Scientist: The target is a DUF7674 domain-containing protein from Bacteroidota.

Target sequence: MENNNWTNLNNNKIKPKEFFSELTIEFPDLKTEIENQDYKMVHFRMEFFSDYNILQIKTKNITELKRCFDFQETRIEKLNSDLINALNVSYCESLLLGECAKEMTEIIKLMPPKLKKIYVEYEEYYNGLRKS

Starting minibinder: SKEELKKKLSEEIIELKDQLEALKKHLERMKSMGGEDNPILQQAIAYTEEKIKRVEKKLKEVEEKLAEV

Colleague: All structures and binding outcomes here are computational predictions, and none has been measured.

Scientist: What does Q43R do in the binder's second helix?

Colleague: Predicted affinity falls sharply. The glutamine rests against target M41, but with arginine the binder has no reliable placement, so contacts cannot explain the loss. The starting design remains our reference, the best so far.

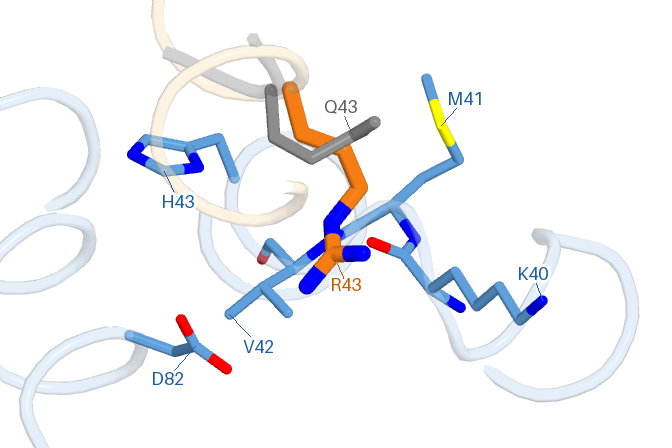
Q43R overlaid on the earlier pose near target M41 and D82, with the old side chain gray, the new one orange and target residues blue. These views use one predicted model apiece and draw its polar contacts as dashes; the text counts only contacts that most of the models share.

Scientist: What about A22L and L23K in the first helix, with I40V in the second?

Colleague: Predicted affinity rises, and all three enter the reference. L22 keeps alanine's contact with target Y126 and also reaches R130. K23 forms a salt bridge with target E93, which leucine only grazes, while V40 stays against target S81 and N85. Binder E15 loses its salt bridge to target R130. Better filling and charge pairing may both help, but no replacement can take the credit alone.

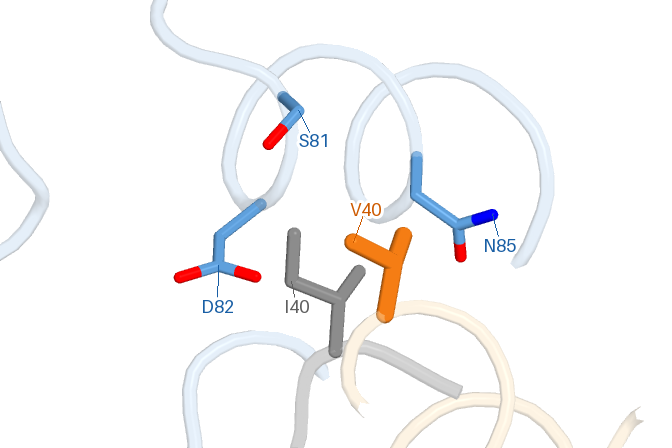
I40V beside target S81, D82 and N85.

Scientist: And Q43R on this reference?

Colleague: This time predicted affinity rises, so R43 is carried forward. Glutamine's hydrogen bond to the backbone of target V42 gives way to a salt bridge with target D82. The same replacement has opposite effects in two backgrounds, perhaps because the intervening changes seat the binder so that arginine can use that acid.

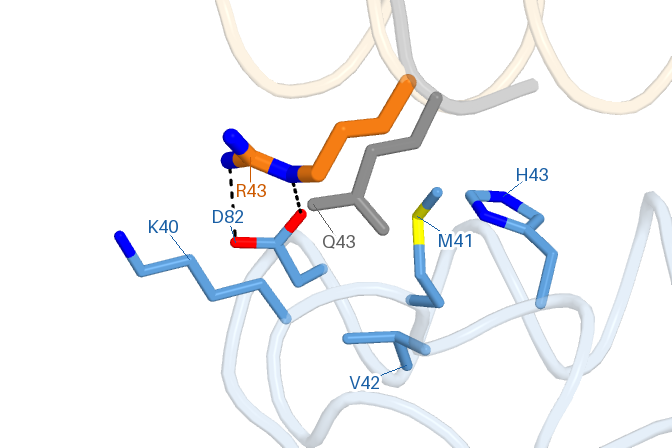
Q43R near target V42 and D82.

Scientist: How does a candidate with K25D, L41F and R54Y fare?

Colleague: There is a steep fall in predicted affinity. Binder K25 lies against target L129 and hydrogen-bonds to the backbone of L129 and S132, whereas aspartate hardly reaches L129. Y54 gives up arginine's salt bridge to target E47, although binder K51 picks one up. Position 41 only brushes target N85 either way. Losing the two basic side chains is a plausible cause.

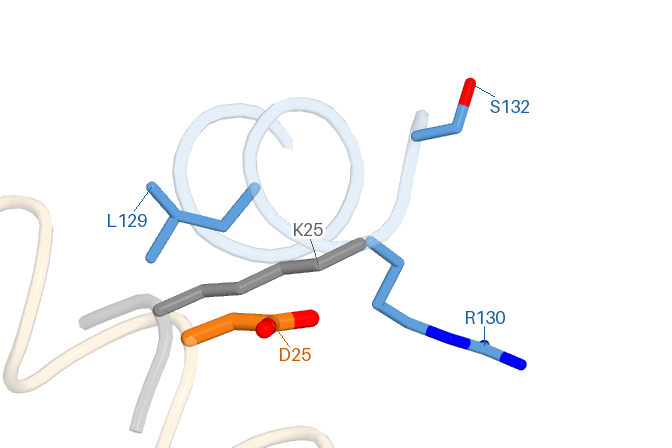
K25D near target L129, R130 and S132.

Scientist: What happens with K25Q, H26W and Y47R?

Colleague: Predicted affinity falls a long way, and the complex has no dependable arrangement. In the reference, binder H26 hydrogen-bonds to target Y122 and Y125. Binder Y47 nestles among target H43, F44, E47, V89 and S90, hydrogen-bonding to E47 and S90. This candidate disturbs both sites along with K25, so the blame cannot be assigned.

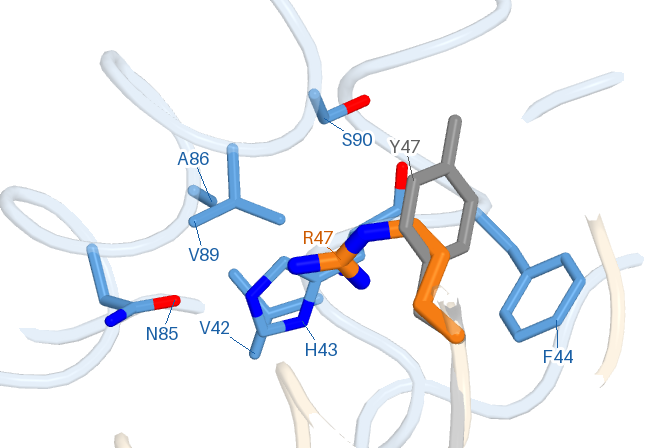
Y47R overlaid on the earlier pose near target H43, F44, V89 and S90.

Scientist: And H26D alone?

Colleague: Predicted affinity falls. Aspartate keeps the hydrogen bond to target Y125 and the contact with Y126, but loses the bond to Y122 and brings a negative charge close to target E93. That repulsion may contribute, as may losing a ring beside the tyrosines.

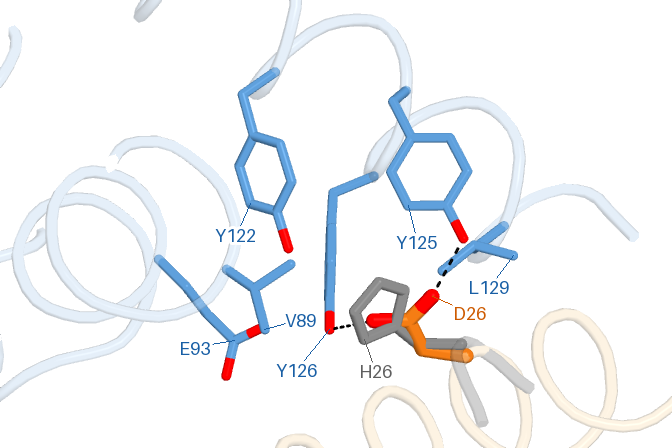
H26D among target E93, Y122, Y125 and Y126.

Scientist: What does A44M do in the second helix?

Colleague: It makes predicted affinity fall. Alanine touches target V89, and methionine reaches N85 as well. The added contact does not explain the loss, though the longer side chain may crowd a closely fitting spot.

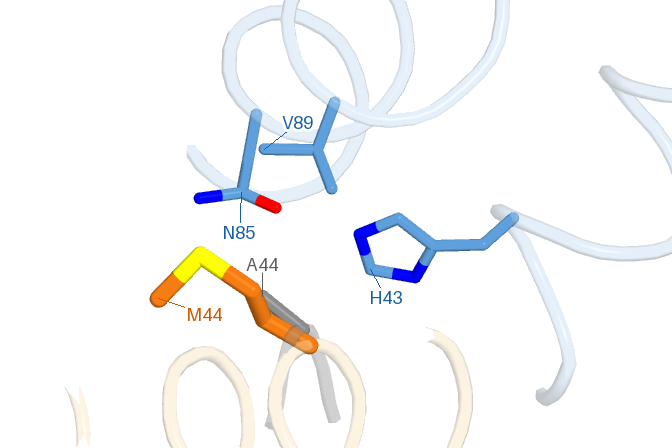
A44M beside target N85 and V89.

Scientist: How about D18T in the first helix?

Colleague: Predicted affinity is essentially unchanged, and the reference keeps D18. Aspartate forms a salt bridge with target R130, while threonine makes no lasting contact. That bridge seems to contribute little.

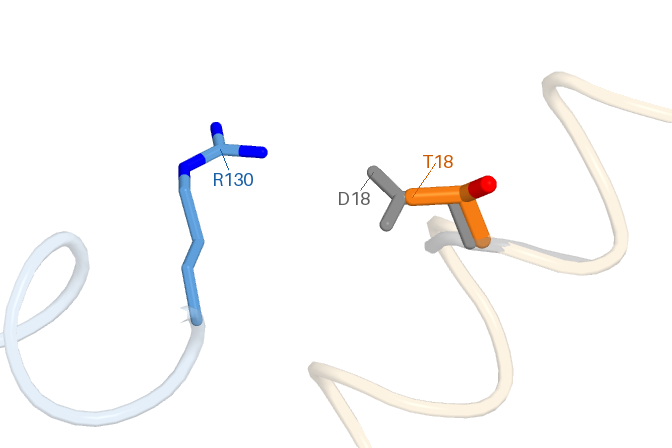
D18T near target R130.

Scientist: What comes of V40T with Y47K?

Colleague: A large fall in predicted affinity, with no trustworthy binding geometry. Threonine adds polarity where valine meets target S81, D82 and N85. Lysine could in principle pair with target E47, but it lacks tyrosine's broad face for H43, F44 and V89. The two effects cannot be separated.

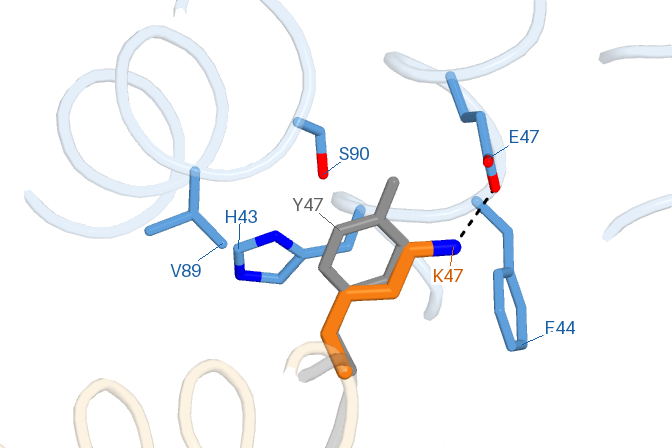
Y47K among target H43, F44, E47, V89 and S90.

Scientist: And Y47E by itself?

Colleague: Predicted affinity falls steeply, and the binder's position becomes uncertain. Changing this tyrosine is therefore enough to undo the modelled interface. Glutamate might repel target E47, but the lost aromatic ring is an explanation that also fits the arginine and lysine candidates.

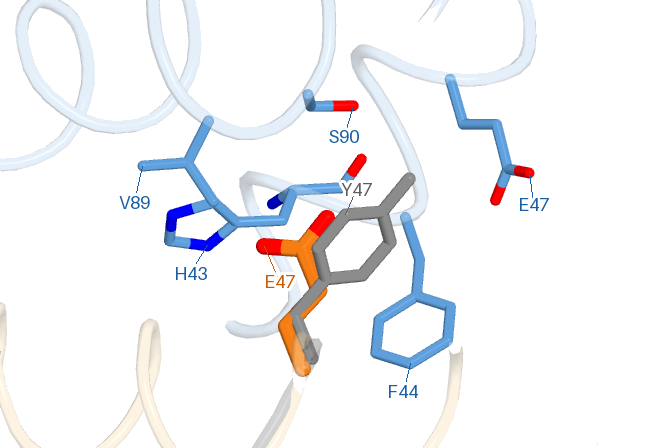
Y47E overlaid on the earlier pose near target H43, F44, E47 and V89.

Scientist: What about R43H and Y47N together?

Colleague: Again predicted affinity falls heavily, without a credible placement. Histidine is shorter than arginine and mostly neutral, a poor partner for target D82. Asparagine can make hydrogen bonds but cannot cover the surface tyrosine does. Either replacement could contribute.

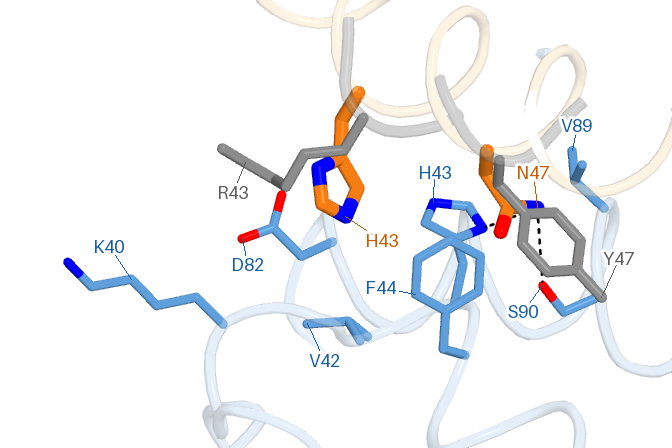
R43H and Y47N near target H43, F44, D82 and V89.

Scientist: Back in the first helix, what does L22D do?

Colleague: Predicted affinity falls markedly. Leucine lies against target Y126, L129 and R130. Aspartate loses L129 and forms a salt bridge with R130, while binder D18 loses its own bridge there and binder H26 loses its bond to target Y122. The new charge pair apparently cannot make up for the missing hydrophobic bulk.

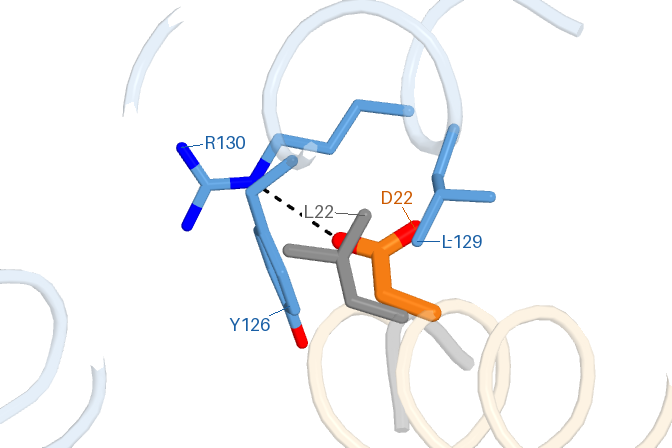
L22D beside target Y126, L129 and R130.

Scientist: And L22I with Y47S?

Colleague: The fall in predicted affinity is large, and no convincing complex emerges. Isoleucine keeps position 22 hydrophobic, but serine offers a hydroxyl without the ring that meets target H43, F44 and V89. That loss could be sufficient, so we learn little about isoleucine.

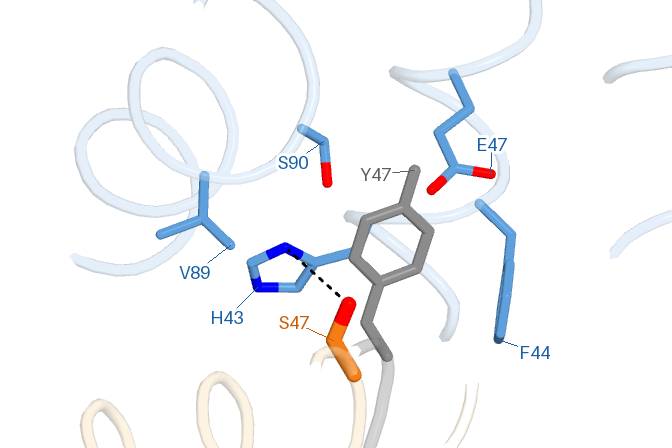
Y47S among target H43, F44, V89 and S90.

Scientist: What happens with E15H and Q19E in the first helix?

Colleague: Predicted affinity rises, and this candidate becomes the reference. Binder E15 has no persistent contact, whereas H15 hydrogen-bonds to the backbone of target L97 and G98. E19 rests against L97 in place of glutamine's backbone hydrogen bond. Elsewhere, binder K51 pairs with target E47 as binder Y47 loses its bond to it. Histidine's hold on the target loop may explain the gain, but neither replacement is tested alone.

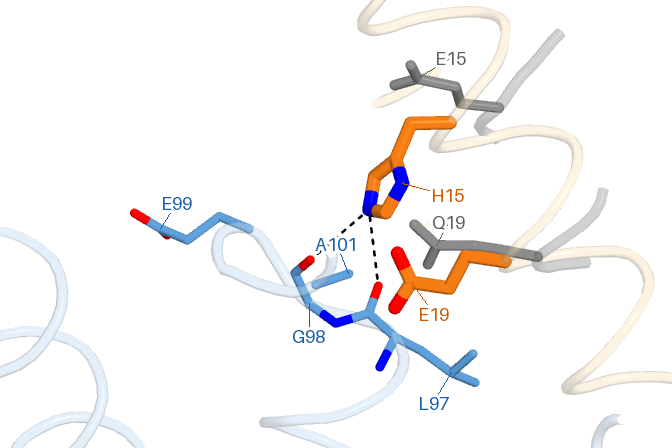
E15H and Q19E beside target L97, G98 and E99.

Scientist: How does L22S compare?

Colleague: Predicted affinity falls sharply. Leucine now spans target L97, Y126 and R130. Serine still touches Y126 and hydrogen-bonds to R130, but loses L97. As with aspartate, a polar bond seems a poor exchange for filling this space.

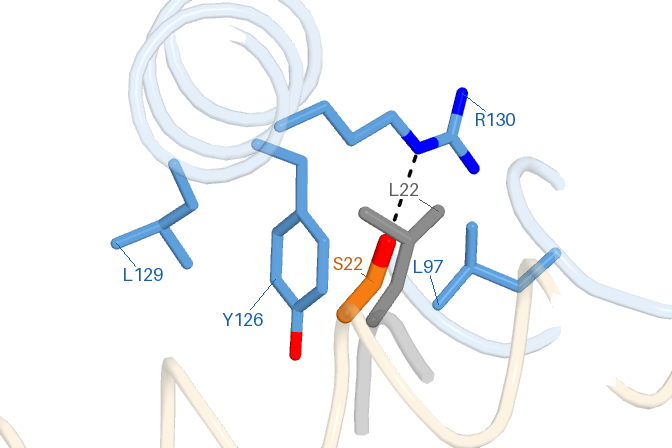
L22S near target L97, Y126 and R130.

Scientist: What about K25Y, H26A and R29V?

Colleague: Predicted affinity falls. Y25 loses lysine's hydrogen bond to the backbone of target L129 and scarcely contacts that residue. A26 still meets target Y126 but lets go of Y125. Position 29 is marginal before and after, so the first two replacements are the likelier causes.

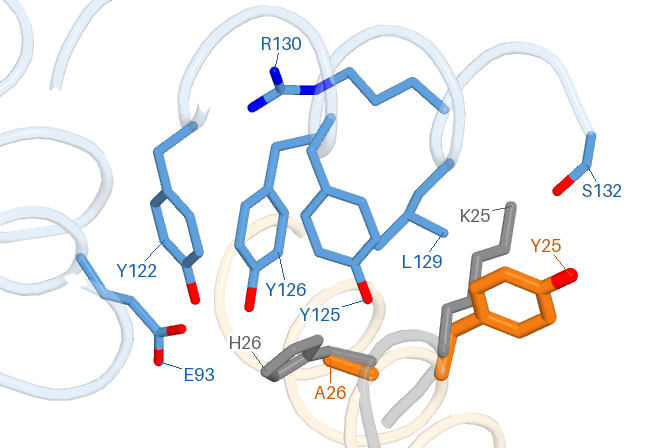
K25Y and H26A near target Y125, Y126 and L129.

Scientist: And E50N in the second helix?

Colleague: Predicted affinity holds about level, and E50 stays. Both side chains lean against target F44, which suggests this contact does not need a charge.

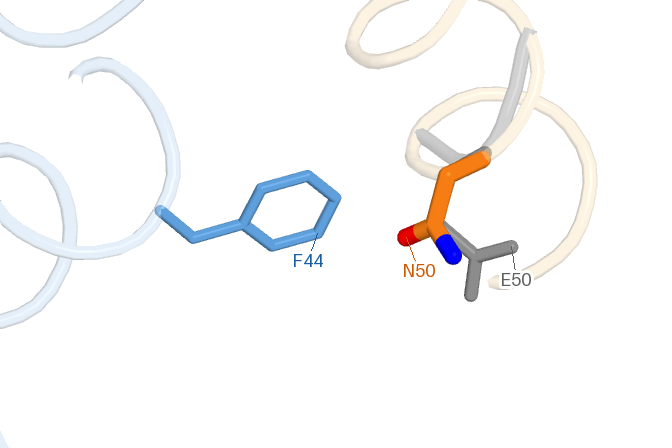
E50N beside target F44.

Scientist: What do K25R, H26F and R29K do?

Colleague: Together they make predicted affinity fall. R25 hydrogen-bonds to the backbone of target L129 and R130 but no longer lies against L129, and K29 remains peripheral. F26 spreads across target V89, Y125, Y126 and L129, yet cannot make histidine's hydrogen bond to Y125. Histidine's combination of ring and polarity may matter, though this candidate does not isolate it.

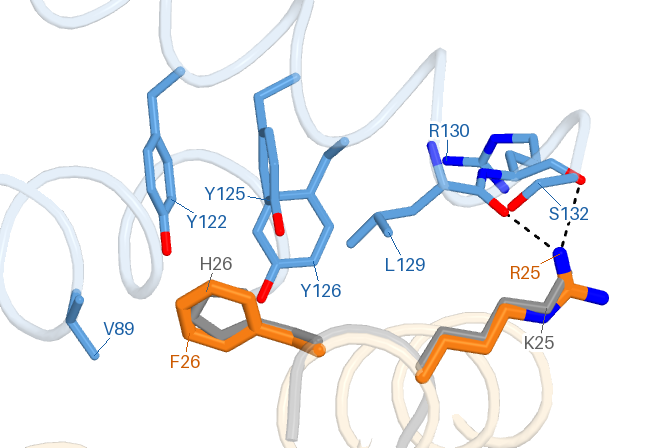
K25R and H26F near target V89, Y125, Y126 and L129.

Scientist: Which design is best overall?

Colleague: The one carrying E15H, Q19E, A22L, L23K, I40V and Q43R. Its predicted affinity is far above the starting design's, and its interface is modelled with confidence.

Final sequence: SKEELKKKLSEEIIHLKDELELKKKHLERMKSMGGEDNPVLQRAIAYTEEKIKRVEKKLKEVEEKLAEV

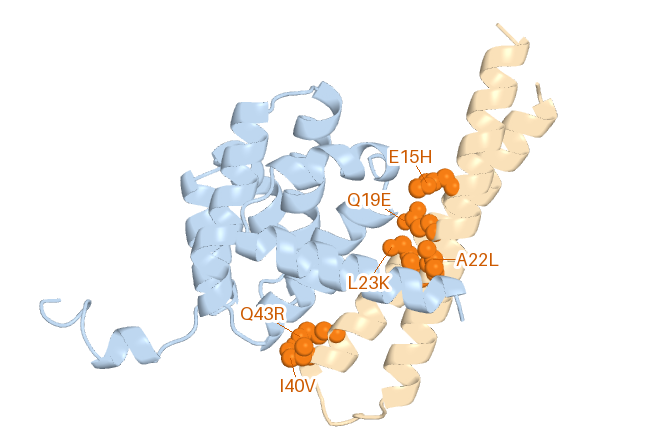
The whole final complex, with the target pale blue, the binder pale orange and side chains that differ from the start as orange spheres.

Scientist: So what does this target want from a binder?

Colleague: The predictions favor a tyrosine at binder position 47, against target H43, F44 and V89, and a leucine at 22, between target L97, Y126 and R130. They also favor histidine at 26, bonded to target Y125, and a small residue at 44.

Around these, the best design offers basic side chains to the target's acids: K23 to E93, R43 to D82, and K51 and R54 to E47. Binder H15 and K25 hold target backbone, and V40 covers target S81, D82 and N85. Support for most of these comes from grouped replacements, and the benefit of R43 depends on its background. Binder positions 18 and 50 tolerate the neutral replacements tried.

The predictions argue against swapping the ring at 47 for a charged or small polar side chain, placing a small polar residue at 22 or an acid at 26, and adding bulk at 44, even where the replacement creates a new contact.